# Antibody Fv designs against phosphoribosylpyrophosphate synthetase

The target is phosphoribosylpyrophosphate synthetase from Owenweeksia hongkongensis: MDNQYGTLSEATNALQKKGYELDFTFKPEAIVCKAINKTYEPEDFHIDEFHRFEGMSNPDDMSVVYAVTTIDGNKGMLIDAYGAYSSLSQKMAQKIRMH

The starting Fv, numbered sequentially along each chain: VH: EVQLVESGGGLVQPGGSLRLSCEASEITLSKYYMNWVRQAPGKGLEWVSIILDTGNTYYADSVKGRFTISRDNSKNTMYLQMNSLRAEDTAVYYCARGTPYIPFDFWGQGTLVTVSS VL: QSVLTQPPSVSAAPGQKVTISCSGSSSNIGLMFPSWYQQLPGTAPKLLIYDGDDRASGIPDRFSGSKSGTSATLGITGLQTGDEADYYCGTPDVDRVQWVFGGGTKLTVL

All structures and effects on binding described here are computed predictions, not measurements.

## CDR-L3 and the heavy-chain loops

The first candidate puts leucine in place of heavy Tyr59 and histidine in place of light Asp95, and is expected to reduce affinity. Heavy Tyr59, in CDR-H2, has no stable contact with the target. Light Asp95, in CDR-L3, lies against target Thr7 and hydrogen-bonds to the backbone of Leu8 and Ser9 and to the Ser9 side chain. Aspartate suits such exposed donors at the start of a helix, and histidine probably substitutes poorly. The mutant cannot be placed reliably, however, and either mutation could be responsible.

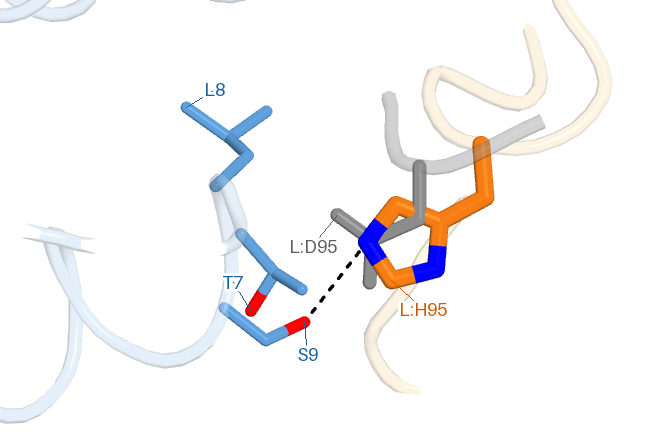
Histidine in place of light Asp95 near target Thr7, Leu8 and Ser9, with the old side chain gray, the new one orange and target residues blue. Here and below, any dashes link polar atoms that lie close in one sampled model; the description keeps to bonds found in a majority of the models.

With arginine in place of heavy Tyr58 and valine in place of heavy Pro100, affinity is expected to stay about level. Tyr58 rests on target Asp61 and Tyr82, whereas arginine keeps only Tyr82. In CDR-H3, valine trades proline's contacts with target Ala84 and Ser87 for Phe26 and Tyr85. Heavy Tyr101 also loses target Phe26, and light Asp51 its salt bridge to target Lys27, so gains and losses may cancel.

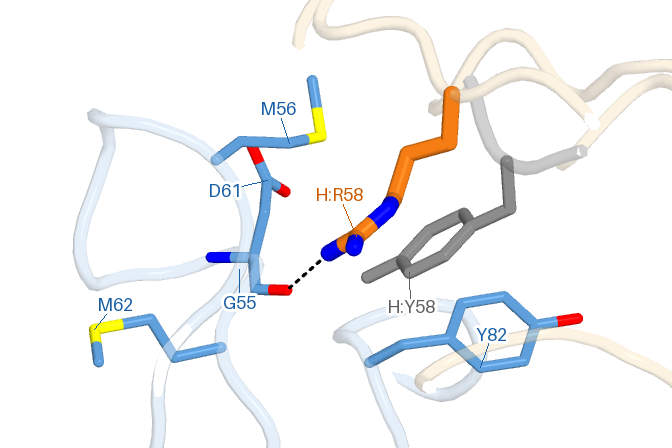
Arginine in place of heavy Tyr58, with target Asp61, Met62 and Tyr82.

Asparagine in place of light Val97 is expected to make little difference to affinity. This CDR-L3 valine only grazes target Ser63 and Tyr82, while asparagine hydrogen-bonds to Ser63. The new bond may merely repay the cost of taking its polar groups out of water.

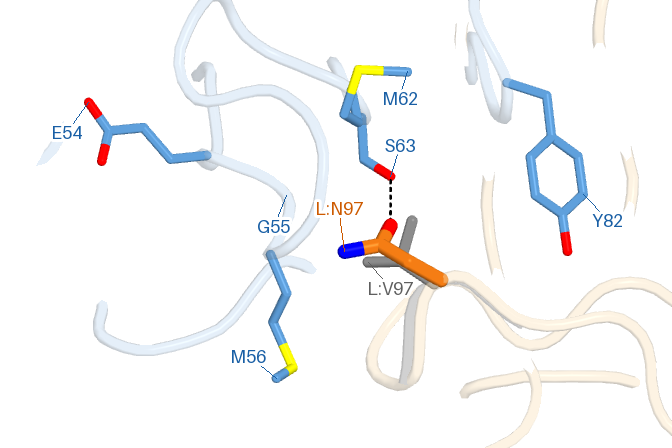
Asparagine in place of light Val97, with target Ser63, Tyr82 and neighbors.

## CDR-L1 and the target's strands

Arginine in place of light Met32, together with tyrosine in place of light Phe33, is expected to reduce affinity. Methionine covers target Ile79, and phenylalanine lies over target Asp23 and Thr25. No dependable binding geometry emerges for the mutant. A charge beside isoleucine is a plausible liability, though the added hydroxyl could also matter.

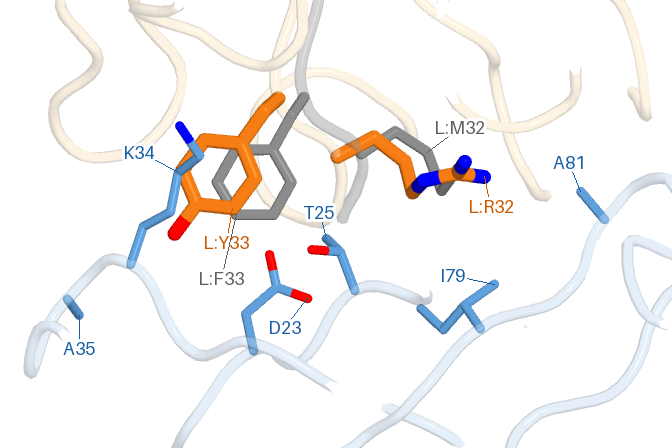
Arginine in place of light Met32 and tyrosine in place of light Phe33, with target Asp23, Thr25 and Ile79.

## The heavy-chain loops and CDR-L2

Isoleucine in place of heavy Tyr58 is expected to leave affinity essentially unchanged. It touches target Asp61 and Tyr82 just as tyrosine does, suggesting that this packing needs no aromatic ring.

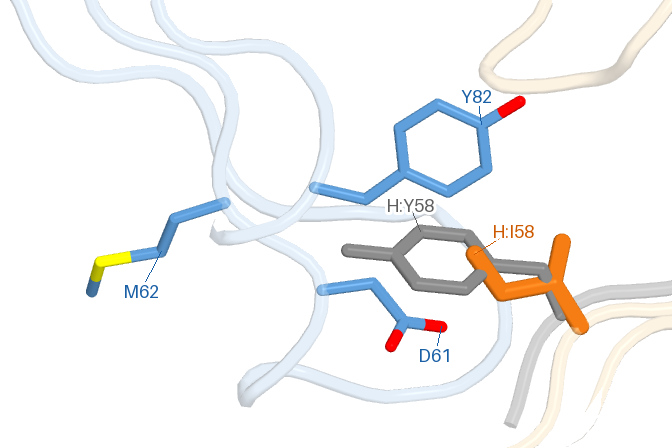
Isoleucine in place of heavy Tyr58, with target Asp61, Met62 and Tyr82.

The next candidate has threonine in place of heavy Asp53 and leucine in place of heavy Tyr101, with no appreciable change in affinity expected. Threonine gives up the hydrogen bond from CDR-H2 to target Ser86. Leucine reaches target Pro28 and Ser87, where the larger tyrosine spans Phe26, Lys27, Pro28 and Leu88. New contacts may compensate: heavy Tyr33 meets target Tyr82, and heavy Asn56 packs and hydrogen-bonds with target Asn58.

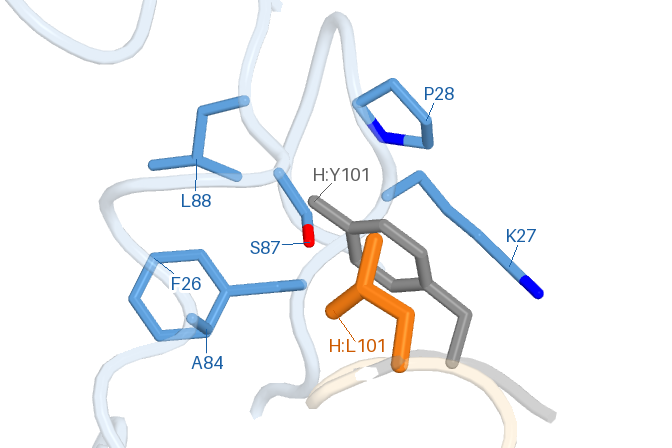
Leucine in place of heavy Tyr101, with target Phe26, Lys27, Pro28, Ser87 and Leu88.

Aspartate in place of heavy Asn56 is expected to be neutral for affinity. Neither side chain holds a lasting target contact from this CDR-H2 position, which probably explains why the charge matters little.

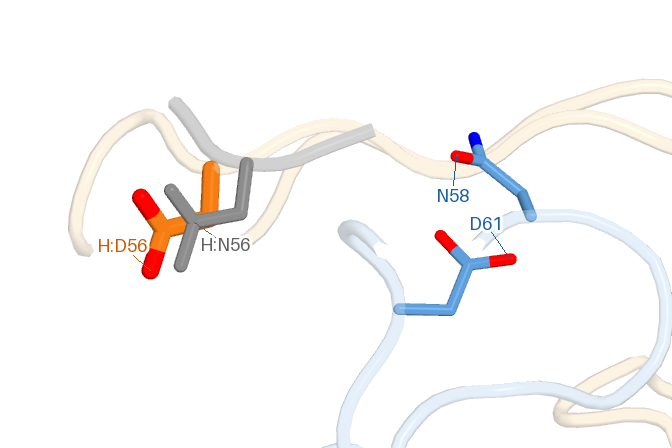
Aspartate in place of heavy Asn56, with target Asn58 and Asp61.

Expected affinity also holds steady with glutamate in place of light Asp53. The aspartate forms a salt bridge with target Lys34, while the longer glutamate simply leans against it. Light Asp51 and Asp54, also in CDR-L2, pair with that lysine in the working design, so one bridge may be dispensable.

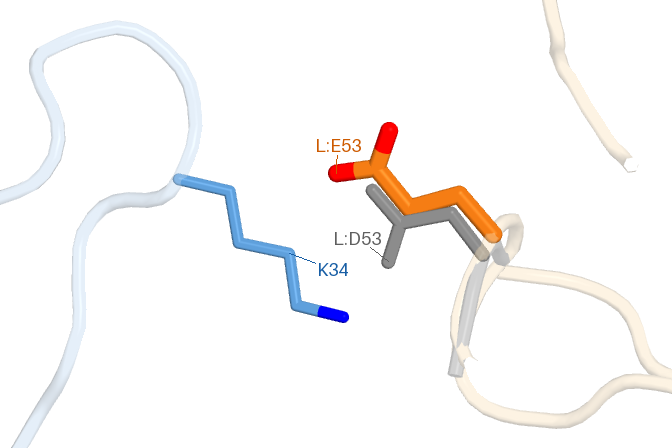
Glutamate in place of light Asp53, with target Lys34.

Isoleucine in place of heavy Leu52, combined with serine in place of light Asp51, is expected to give similar affinity. Both heavy-chain residues only brush target Tyr82, with isoleucine also skimming Gly83, and heavy Asp53 gains packing against target Ser86. Serine loses the salt bridges to target Lys27 and Lys34, but keeps a backbone hydrogen bond with Lys34 and adds one through its side chain, which may be enough. The working design is still the starting Fv.

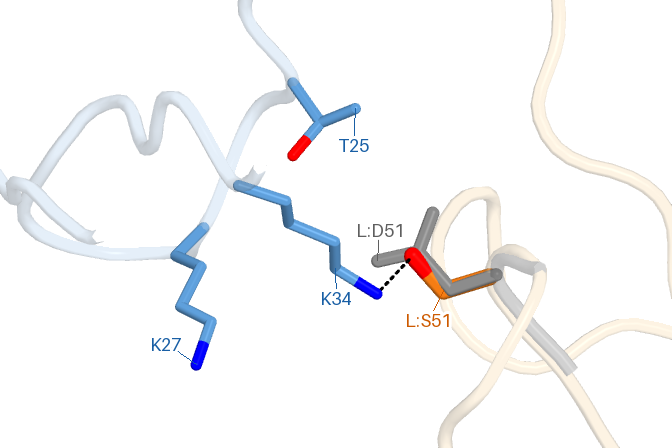
Serine in place of light Asp51, with target Thr25, Lys27 and Lys34.

## Around target Tyr82 and Leu8

Arginine in place of heavy Tyr58, now with leucine in place of light Val97, is expected to enhance affinity. Arginine retains the packing on target Asp61 and Tyr82, and adds a salt bridge to Asp61 and hydrogen bonds to the Met62 and Ala81 backbones. Leucine reaches target Asp61, while heavy Tyr33 and Ile50 close onto target Tyr82. Arginine's long, donor-rich side chain suits this acidic loop, but it made no such bonds alongside heavy Val100, so the credit belongs to the pair. Both mutations enter the working design.

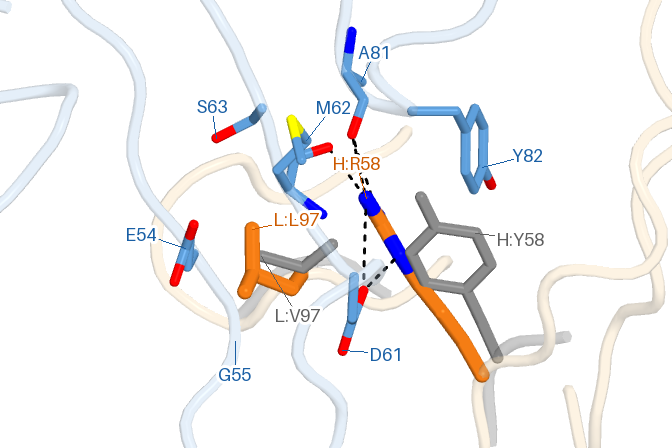
Arginine in place of heavy Tyr58 and leucine in place of light Val97, with target Asp61, Met62, Ala81 and Tyr82.

Tryptophan in place of both heavy Leu52 and light Asp95 is expected to reduce affinity sharply. Leu52 now packs against target Tyr82, and Asp95 holds target Leu8 and Ser9 through hydrogen bonds. The mutant's position on the target is uncertain. Large rings could crowd either site, and tryptophan cannot accept hydrogen bonds as a carboxylate does.

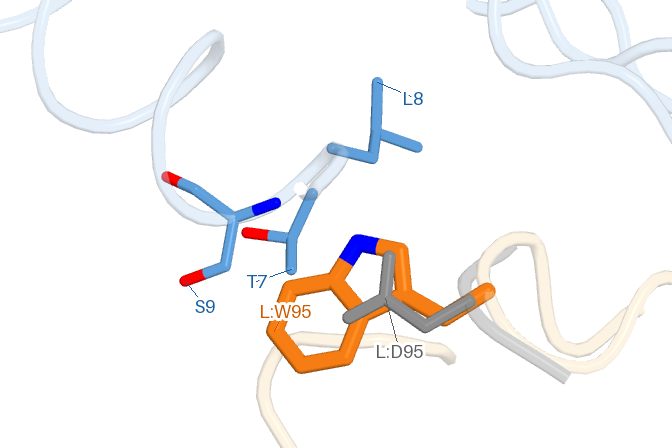
Tryptophan in place of light Asp95, with target Thr7, Leu8 and Ser9.

A candidate with tyrosine in place of heavy Arg58 and serine in place of light Asp95 is expected to reduce affinity. Tyrosine still touches target Asp61 and Tyr82 but lacks arginine's salt bridge and hydrogen bonds, and heavy Tyr33, Ile50 and Leu52 all lose target Tyr82. Serine, shorter and uncharged, keeps none of aspartate's hold on the target helix. With two polar networks gone together, neither can take the blame alone.

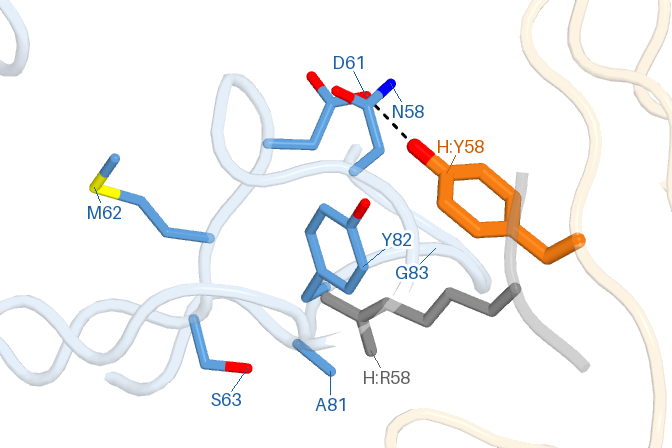
Tyrosine in place of heavy Arg58, with target Asp61, Met62, Ala81 and Tyr82.

With serine in place of light Phe33 and proline in place of light Val94, the mutations are expected to reduce affinity greatly. Phe33 covers target Asp23, Thr25 and Lys34 in the working design, and Val94 meets target Leu8. The mutant yields no trustworthy complex. Serine removes a broad packing surface, and proline may distort CDR-L3 next to light Asp95.

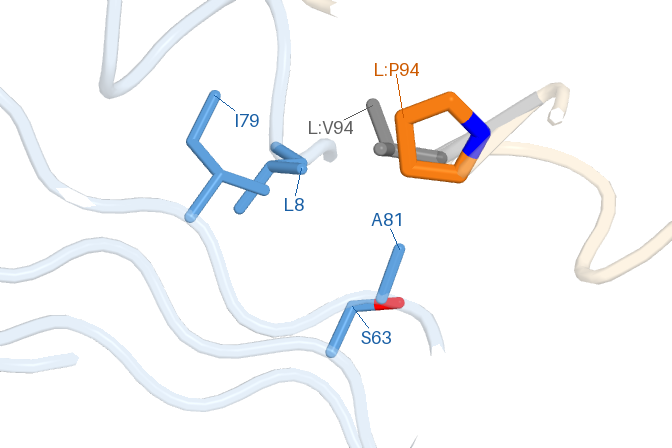
Proline in place of light Val94, with target Leu8, Ser63, Ile79 and Ala81.

## CDR-L1, CDR-L2 and CDR-H3

Tryptophan in place of light Leu31, along with glutamate in place of light Asp53, is expected to reduce affinity. Tryptophan keeps leucine's contacts with target Thr12 and Ile79 and spreads onto Gln16, Glu21, Asp23 and Met77. Glutamate retains the salt bridge to target Lys34, and light Lys67 gains one to target Asp23. These additions do not explain the decline. Since glutamate alone was neutral earlier, tryptophan is the likelier cause, perhaps because it shields polar groups from water.

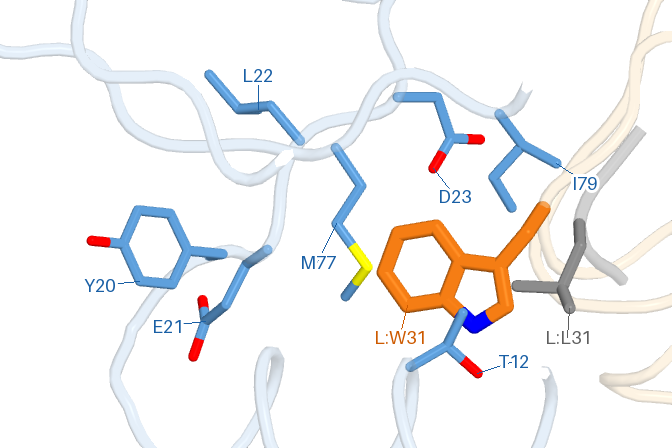
Tryptophan in place of light Leu31, with target Thr12, Glu21, Asp23, Met77 and Ile79.

Lysine in place of heavy Pro100 and phenylalanine in place of heavy Tyr101 are together expected to enhance affinity. Proline touches only target Ser87 at this stage. Lysine lays its hydrocarbon stem along target Phe26 and Leu88, forms a salt bridge with Asp80 and hydrogen-bonds to the Ala84 backbone. Phenylalanine preserves tyrosine's packing on target Phe26, Lys27, Pro28 and Leu88, and packs on Ser87 instead of bonding to its backbone. Light Phe33 loses target Lys34. Lysine's fit to a nonpolar patch beside an acid is an attractive explanation, though it is not tested alone. The working design takes both mutations.

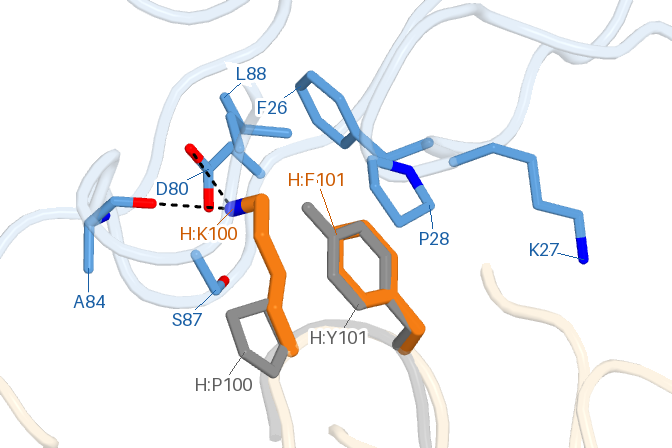
Lysine in place of heavy Pro100 and phenylalanine in place of heavy Tyr101, with target Phe26, Pro28, Asp80, Ala84 and Leu88.

Glutamine in place of light Ser27 and tyrosine in place of light Met32 are expected to reduce affinity substantially. Ser27 sits at the rim, only just reaching target Ser9, while Met32 rests on target Ile79. The mutant cannot be positioned with confidence. As with arginine at light position 32, replacing flexible, nonpolar methionine may spoil the fit, but again a second mutation clouds the cause.

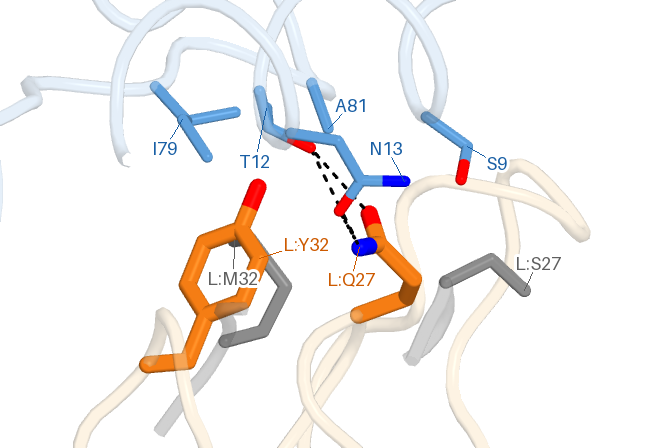
Tyrosine in place of light Met32 and glutamine in place of light Ser27, with target Ser9, Thr12 and Ile79.

## CDR-H1 and the Tyr82 loop

Phenylalanine in place of heavy Tyr33 is expected to enhance affinity. The tyrosine hydrogen-bonds to the target Gly83 backbone in the starting Fv, but in the working design it only packs on target Tyr82. Phenylalanine keeps that contact and adds target Ala84. Removing a hydroxyl with no target partner probably lets the ring settle against this nonpolar surface. The mutation is carried forward.

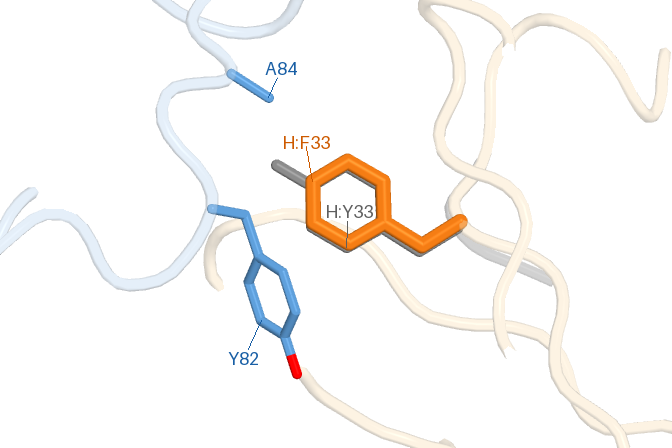
Phenylalanine in place of heavy Tyr33, with target Tyr82 and Ala84.

Leucine in place of heavy Phe33 is expected to reduce affinity. It retains target Ala84 but loses Tyr82, suggesting that a ring is needed to span both. Elsewhere, light Asp51 gains a backbone hydrogen bond with target Lys34, and light Leu31 loses target Ser9. Phenylalanine stays.

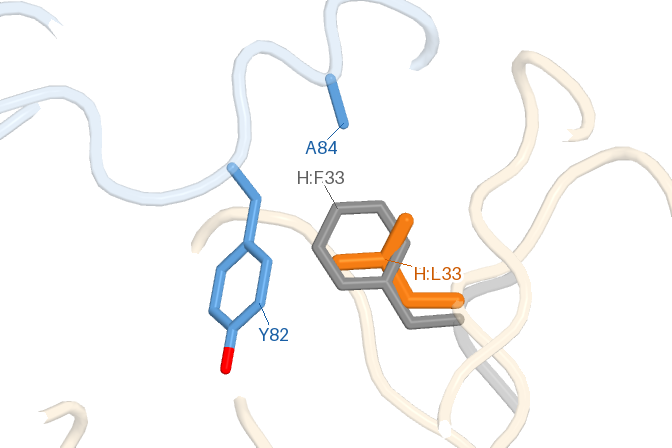
Leucine in place of heavy Phe33, with target Tyr82 and Ala84.

## The assembled interface

The best design carries heavy Phe33, Arg58, Lys100 and Phe101 and light Leu97. It is expected to have much higher affinity than the starting Fv, although its modelled interface is only moderately certain.

Its sequence is: VH: EVQLVESGGGLVQPGGSLRLSCEASEITLSKYFMNWVRQAPGKGLEWVSIILDTGNTRYADSVKGRFTISRDNSKNTMYLQMNSLRAEDTAVYYCARGTKFIPFDFWGQGTLVTVSS VL: QSVLTQPPSVSAAPGQKVTISCSGSSSNIGLMFPSWYQQLPGTAPKLLIYDGDDRASGIPDRFSGSKSGTSATLGITGLQTGDEADYYCGTPDVDRLQWVFGGGTKLTVL

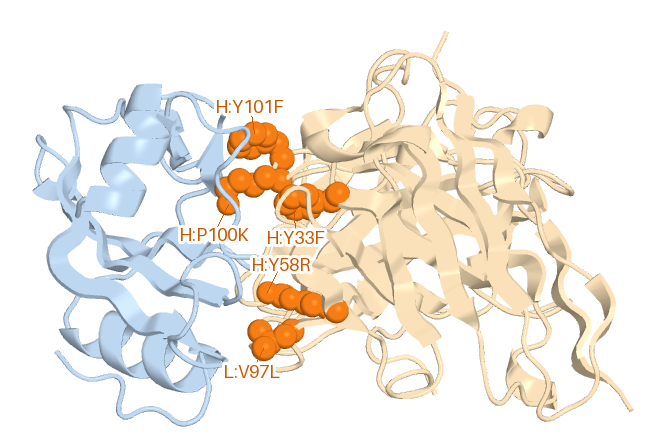
The whole complex, with the target pale blue, the Fv pale orange and side chains that differ from the start as orange spheres.

## What this target wants from a binder

The predictions favor nonpolar packing around target Tyr82, supplied by heavy Phe33, Ile50 and Leu52. Heavy position 33 has the clearest evidence, with phenylalanine preferred over both tyrosine and leucine. Nearby, they favor heavy Arg58 paired with light Leu97. In the best design, that arginine packs on target Tyr82 and bonds to the Ala81 backbone, but its salt bridge to Asp61 does not persist.

In CDR-H3, the favored pairing is a long cation at heavy position 100, reaching target Asp80, and an aromatic ring at 101, covering target Phe26, Pro28 and Leu88.

On the light chain, the predictions favor keeping Asp95 at the start of the target helix, Val94 against target Leu8, Leu31 and Met32 over target Ile79, and Phe33 over target Asp23 and Thr25. Every candidate altering one of these lowers predicted affinity, though always with a second mutation present. The acidic CDR-L2 complements target Lys27 and Lys34 and tolerates individual replacements.

The changes to avoid, on these predictions, are bulky residues at the light chain's snug contacts, removal of the light Asp95 carboxylate and loss of the ring at heavy position 33. Extra contacts alone do not promise higher predicted affinity.